User: What surface of the target does this binder cover?

Advisor: The nanobody covers a mostly helical face of ClpS, the ATP-dependent Clp protease adapter protein from Spirochaetales, where a hydrophobic patch is bordered by charged residues. The structures and binding effects discussed here may be plausible, but all are computed, not measured.

User: These are the sequences, numbered sequentially rather than by an antibody scheme.

Target: MEKQNGNEVRETGNGVEAVVDSYNEIMEPRDCTVFLLNDDFTTKEFVVEVLTAIFHKGTEEATVLMETVHMQGKAAVGVYARDIAVTLAALTVKTARENGFPLRCELEEL

Starting nanobody: EVQLVESGGGLVQAGGSLRLSCVASGISIENQLMAWYRQPPGNERDWVATIFKSITVDADSVKGRFTVSRDNAKNTLYLQMNSLEPEDTATYYCWDAAGEIWGQGTLVTVSS

A model of the two together, with the target as the first chain:
């Protein structure tokens, strides 16, 4: 006999459902690191624009991060609550597509 | 002082529509990254929809039923919610990325 919907912990779409009181950690979304990934088509100027406009990096930091993406294949942009990380990643991808770029994001739970 | 104030929540029957407003003060929302989130009773906060300049992104769970927009003249962000379902019952929050500011929320209850 298998129960559905009765589990203590469940993802909602990509999220986590609250769990019983003994855990203490279930009421907060887990933090995620957002990464930008390198590709051969997204311009450096666009990556800097994403970092400044979406991720609120200063211009100097955004330039360093852009160069890290180019040189290392990816760069950690920041750590955010999971729902905020999803928001920023989704917007980044959508903005890239609207501008004709294949820029991708990855999220990694801490 | 920067504030976001949501309004327009209430009780609505399944299949109905509702428009939420988020009035900003102390900042201009023009071209800003802003979003709607919701917190169902007893559950974690969920992302609903995001707007940045003219670009919008919606969560799969609201699949084109919800539309985010803004009126720069009124400094107001909107969420048009159509085809409401009981699972849309939640407190809805407006969020501004630049200020890292949340509103106090407006409750939407969708009855069967």
């Amino acid at each position: 006999m298998e129960k559905q919907n009765g589990n203590e912990v469940r993802e909602t779409g990509n999220g986590v459902e609250a769990v019983v009181d003994s855990y203490n950690e279930i009421m907060e979304p887990r933090d995620c690191t957002v990464f930008l990934l390198n590709d051969d088509f997204t311009t450096k100027e666009f990556v800097v624009e994403v970092l400044t406009a979406i991720f609120h990096k200063g211009t100097e930091e955004a330039t360093v991060l852009m160069e890290t993406v180019h040189m290392q294949g990816k760069a950690a942009v920041g750590v955010y609550a999971r729902d905020i990380a999803v928001t920023l990643a989704a917007l980044t991808v959508k903005t890239a597509r609207e501008n004709g770029f294949p820029l991708r994001c990855e999220l990694e739970e801490l | 002082e920067v504030q976001l104030v949501e309004s327009g929540g209430g009780l609505v029957q399944a299949g109905g529509s509702l428009r939420l407003s988020c009035v900003a003060s102390g900042i201009s929302i023009e071209n800003q990254l802003m979003a709607w989130y919701r917190q169902p009773p007893g559950n974690e906060r969920d992302w609903v929809a995001t707007i940045f300049k003219s670009i919008t992104v919606d969560a799969d769970s609201v699949k084109g039923r919800f539309t985010v927009s803004r009126d720069n003249a009124k400094n107001t962000l909107y969420l048009q919610m159509n085809s409401l379902e009981p699972e849309d019952t939640a407190t809805y929050y407006c969020w501004d990325a630049a200020g890292e500011i949340w509103g106090q929320g407006t409750l939407v209850t969708v009855s069967s």

Each variant is compared with its parent, the best design so far. How do the mutations T50M and F52L together affect recognition?

Advisor: Predicted recognition suffers. In the parent's CDR2, Thr50 rests on target Thr87, and Phe52 on Ala53, Ile54 and Leu91. Losing the aromatic ring or crowding Thr87 could be responsible, but the variant has no reliable pose and the mutations cannot be separated.

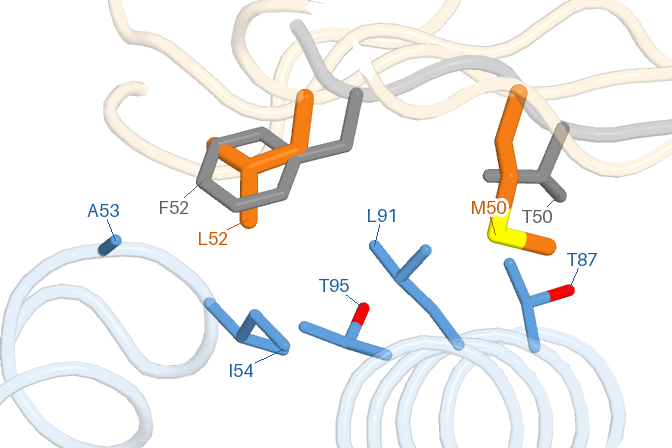
F52L and T50M near target Ala53, Ile54, Thr87 and Leu91, with old side chains gray, new ones orange and target residues blue. Here and below, any dashes link polar atoms that lie close in one sampled model; only those that persist from model to model count as bonds in the text.

User: Gain, loss or no change from A98D?

Advisor: A predicted loss. Ala98 in CDR3 only grazes target His56. Aspartate may be costly to shield from water there, though its placement is too uncertain to tell.

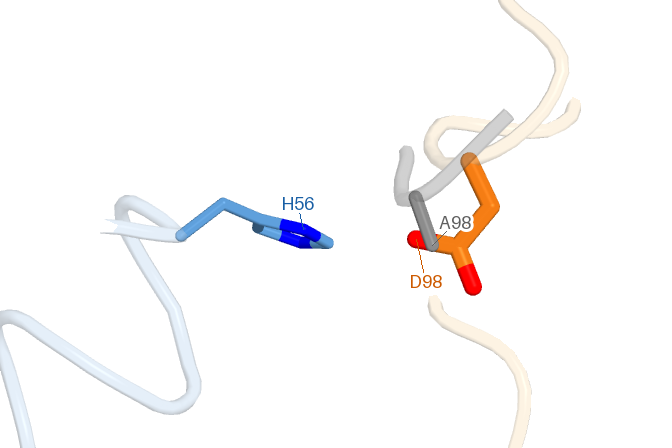
A98D beside target His56.

User: Would A97V be preferred over the parent?

Advisor: No, the parent is predicted to bind better. Ala97, also in CDR3, just brushes target His56. The variant has no convincing pose; branched valine may fit this spot poorly.

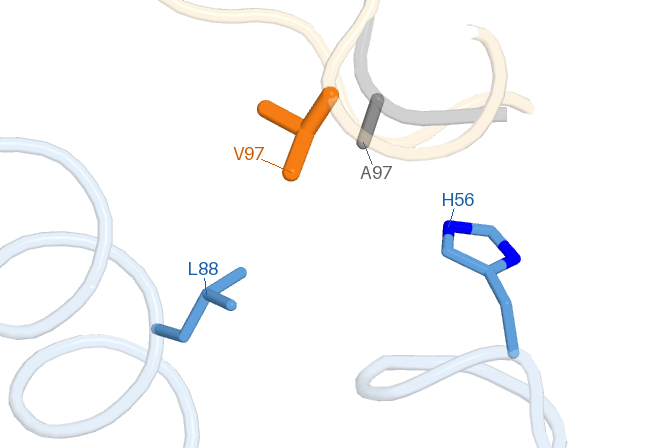
A97V, overlaid on the parent's pose, near target His56 and Leu88.

User: Up, down or flat: how does W95I affect binding?

Advisor: Sharply down, by prediction. Trp95 in CDR3 lies against target Ile84. No dependable arrangement emerges with isoleucine, which probably cannot replace the broad indole surface.

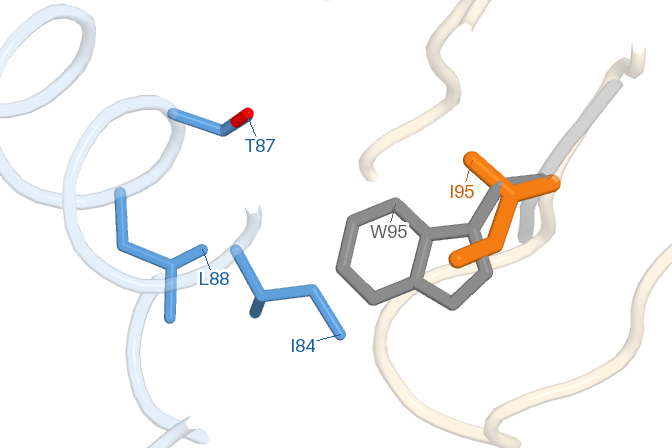
W95I, overlaid on the parent's pose, near target Ile84, Thr87 and Leu88.

User: Would a variant with F52I and I55L lose grip?

Advisor: Yes, its grip is expected to loosen. Besides removing the Phe52 ring, it reshapes CDR2's Ile55, which meets target Leu91, Lys94, Thr95 and Glu98. The new contacts are uncertain, and either mutation could be responsible.

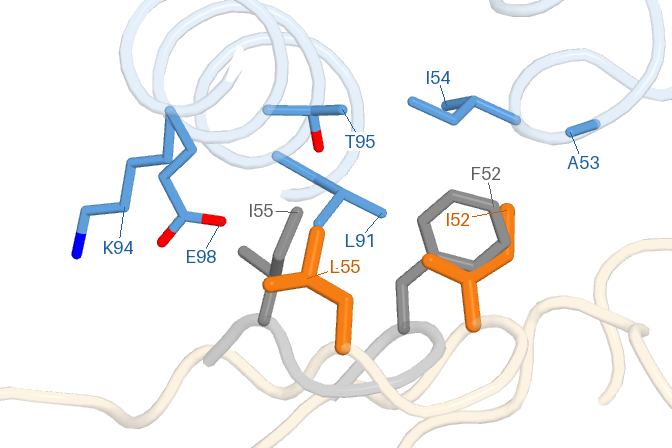
F52I and I55L near target Ile54, Leu91, Lys94 and Thr95.

User: What does A98V do to recognition?

Advisor: Predicted recognition looks essentially the same. Valine settles against target His56, which alanine hardly reaches, but this contact apparently adds little. The parent stays.

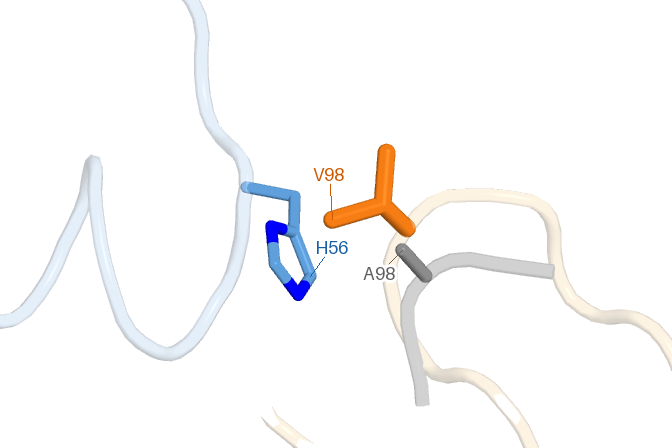
A98V beside target His56.

User: Gain, loss or no change from I55L with A97I?

Advisor: A computed loss, with no trustworthy pose. Leucine may disturb Ile55's fit against the target helix, while isoleucine at 97, near target His56, repeats valine's branching. Neither is tested alone.

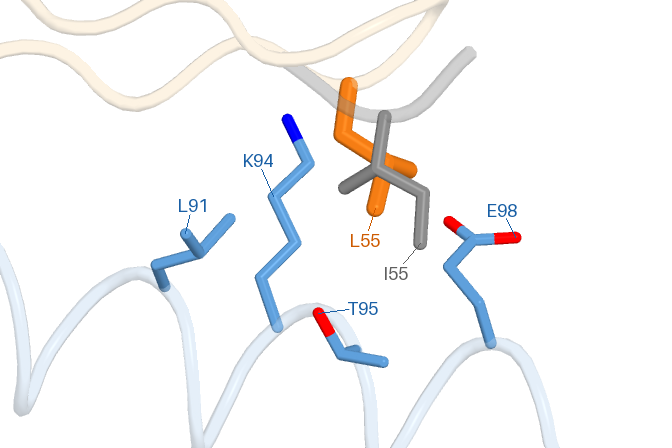
I55L near target Leu91, Lys94, Thr95 and Glu98.

User: Would L33I with T56E be preferred over the parent?

Advisor: Yes, it is predicted to bind better, and it becomes the parent. In CDR1, Ile33 keeps leucine's contacts with target Ile54 and Leu91. In CDR2, Glu56 keeps threonine's backbone hydrogen bond to target Lys94. A negative charge near that lysine might help, but the unchanged contacts neither explain the gain nor single out a mutation.

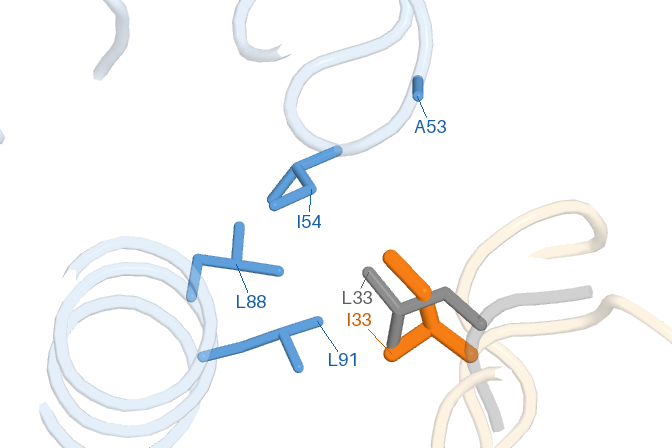
L33I near target Ala53, Ile54, Leu88 and Leu91.

User: Up, down or flat for F52M?

Advisor: Far down, in the prediction. Phe52 leans on target Leu91 in this parent, and the methionine variant cannot be placed reliably. A flexible chain seems a poor substitute for a flat, rigid ring.

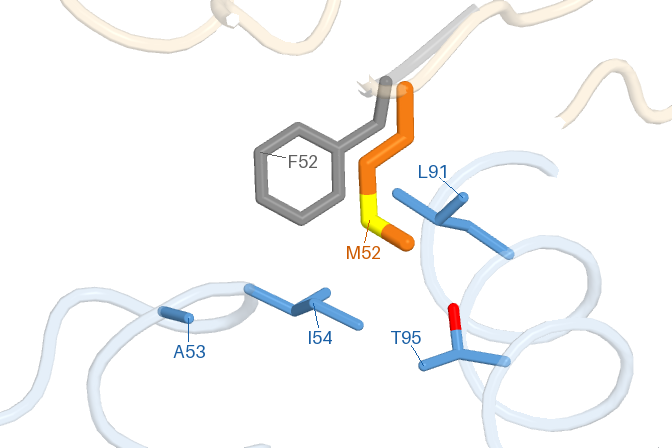
F52M, overlaid on the parent's pose, near target Ala53, Ile54 and Leu91.

User: Would A35F lose grip on the target?

Advisor: Yes, its modelled grip loosens greatly. Ala35 in CDR1 sits at the edge of contact with target Thr87. There is probably no room for a phenyl ring, though no credible pose is available to show a clash.

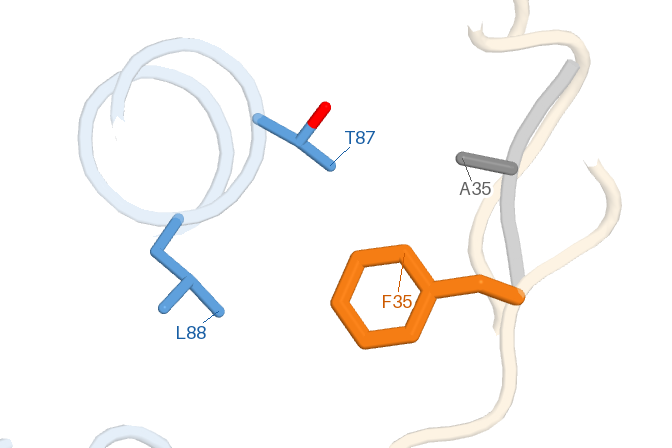
A35F near target Thr87 and Leu88.

User: How does A97S affect recognition?

Advisor: Predicted recognition improves. Ser97 makes a hydrogen bond to target His56, which alanine merely skims. Serine adds a hydroxyl with little bulk, which may explain why it helps where valine does not. It is carried forward.

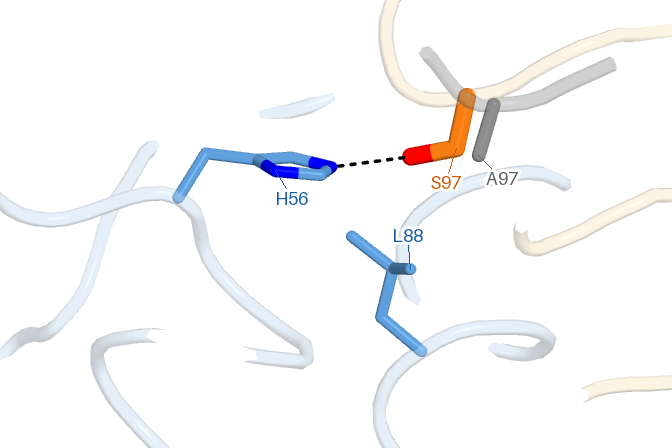
A97S near target His56 and Leu88.

User: Gain, loss or no change from F52R with S97L?

Advisor: A large predicted loss. Arg52 keeps target Leu91 but gives up Ala53 and Ile54. Leu97 trades the hydrogen bond for packing against target His56 and Leu88. Elsewhere, binder Ile55 loses Leu91 and framework Trp102 loses Ile84. A charge on the hydrophobic patch and the missing hydrogen bond could both matter.

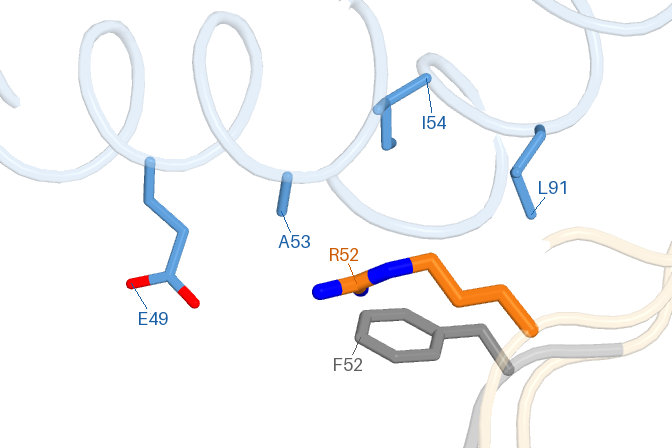
F52R near target Glu49, Ala53, Ile54 and Leu91.

User: Would V57I with S97Y be preferred over the parent?

Advisor: No, the parent is predicted to bind far better. Val57 in CDR2 nestles against target Ala90, Leu91 and Lys94, while Ser97 bonds to His56. Either enlargement could crowd the interface, but the variant's position remains unresolved.

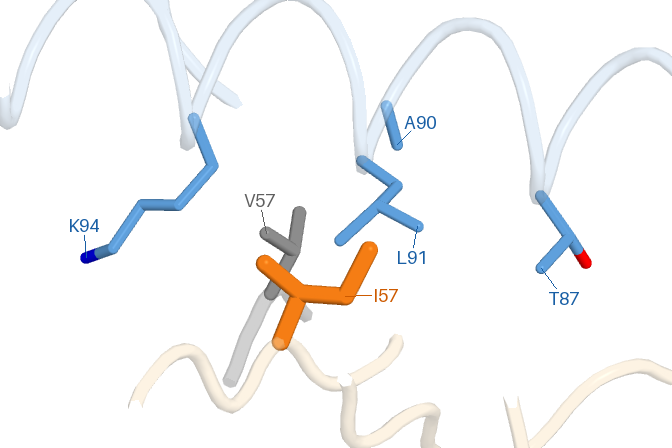
V57I near target Thr87, Ala90, Leu91 and Lys94.

User: Up, down or flat for I55V with A98K?

Advisor: Flat, as computed, so the parent stays. Val55 keeps target Leu91 and Lys94 and exchanges Thr95 for Glu98. Lys98 lies against target His56, and framework Glu44 picks up target Pro29. Both mutations may be neutral, or their effects may cancel.

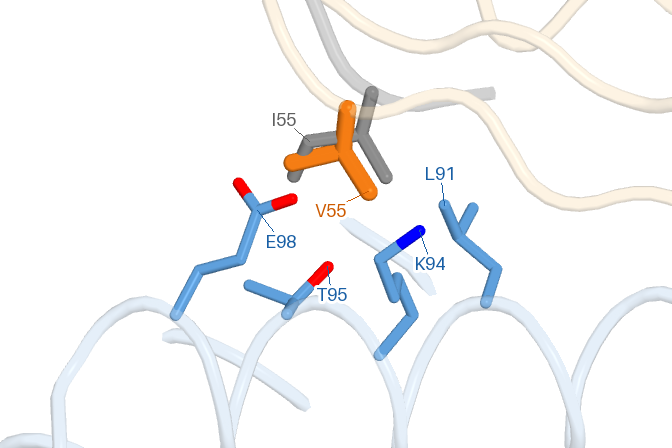
I55V near target Leu91, Lys94, Thr95 and Glu98.

User: Would F52W lose grip?

Advisor: No, its predicted grip tightens, making it the new parent. Trp52 meets the same target residues as phenylalanine, Ala53, Ile54 and Leu91, and its larger ring system plausibly covers them more fully. Binder Glu44 also gains target Pro29, while Glu56 loses its backbone hydrogen bond to Lys94.

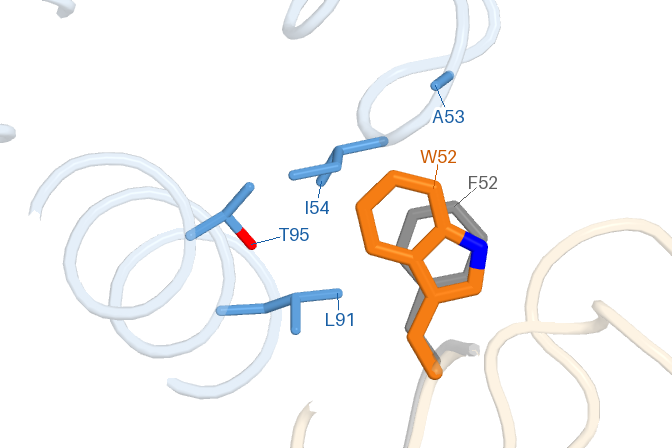
F52W near target Ala53, Ile54, Leu91 and Thr95.

User: And the effect of I55K on recognition?

Advisor: Recognition is predicted to suffer. Ile55 here touches target Lys94 and Thr95. Lysine keeps both, adds Leu91 and forms a salt bridge with Glu98, so the contacts alone do not explain the decline. Repulsion from Lys94, or the cost of partly burying a charge, may outweigh the bridge.

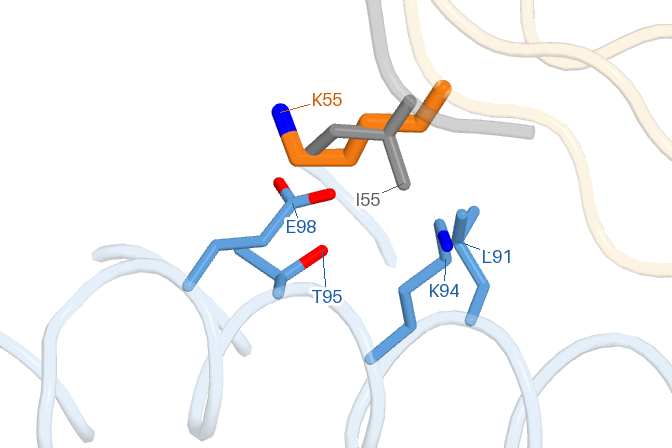
I55K near target Leu91, Lys94, Thr95 and Glu98.

User: Which design comes out best overall?

Advisor: The one carrying L33I, F52W, T56E and A97S. It is predicted to bind far better than the starting nanobody, with moderate confidence in its modelled interface.

Final nanobody: EVQLVESGGGLVQAGGSLRLSCVASGISIENQIMAWYRQPPGNERDWVATIWKSIEVDADSVKGRFTVSRDNAKNTLYLQMNSLEPEDTATYYCWDSAGEIWGQGTLVTVSS

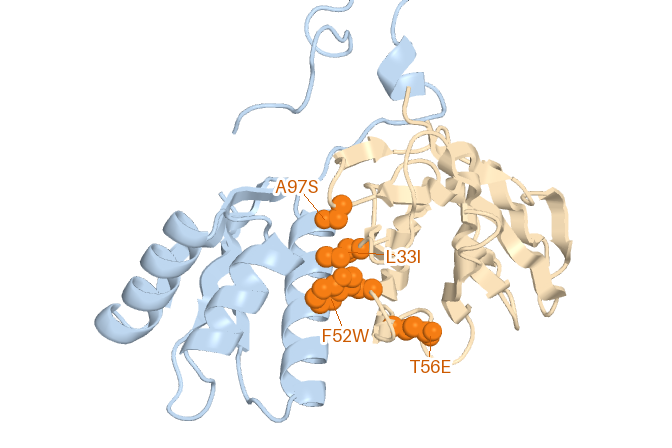
The final complex, with the target pale blue, the binder pale orange and side chains that differ from the start as orange spheres.

User: So what does this target want from a binder?

Advisor: The predictions favor hydrophobic cover with large aromatics in the right places. Binder position 52 does best with tryptophan over target Ala53, Ile54 and Leu91, flanked by Ile33 and Val57. Trp95 covers target Ile84, alongside Trp102. At 97, small, polar serine suits target His56. Position 55 favors isoleucine, perhaps also valine, while 98 tolerates valine and perhaps lysine. Glu56 arrives together with Ile33, so its own value is unknown.

The framework supplies further contacts, none tested by mutation: Tyr37 and Trp47 hydrogen-bond to target Thr87, and Glu44 and Arg45 form salt bridges with target Arg82 and Asp83, respectively.

The predictions argue against losing the aromatic ring at 52 or 95, a bulky ring at 35, lysine at 55, aspartate at 98 and valine at 97. Larger residues at 97 also fare poorly, though they appear only alongside other mutations.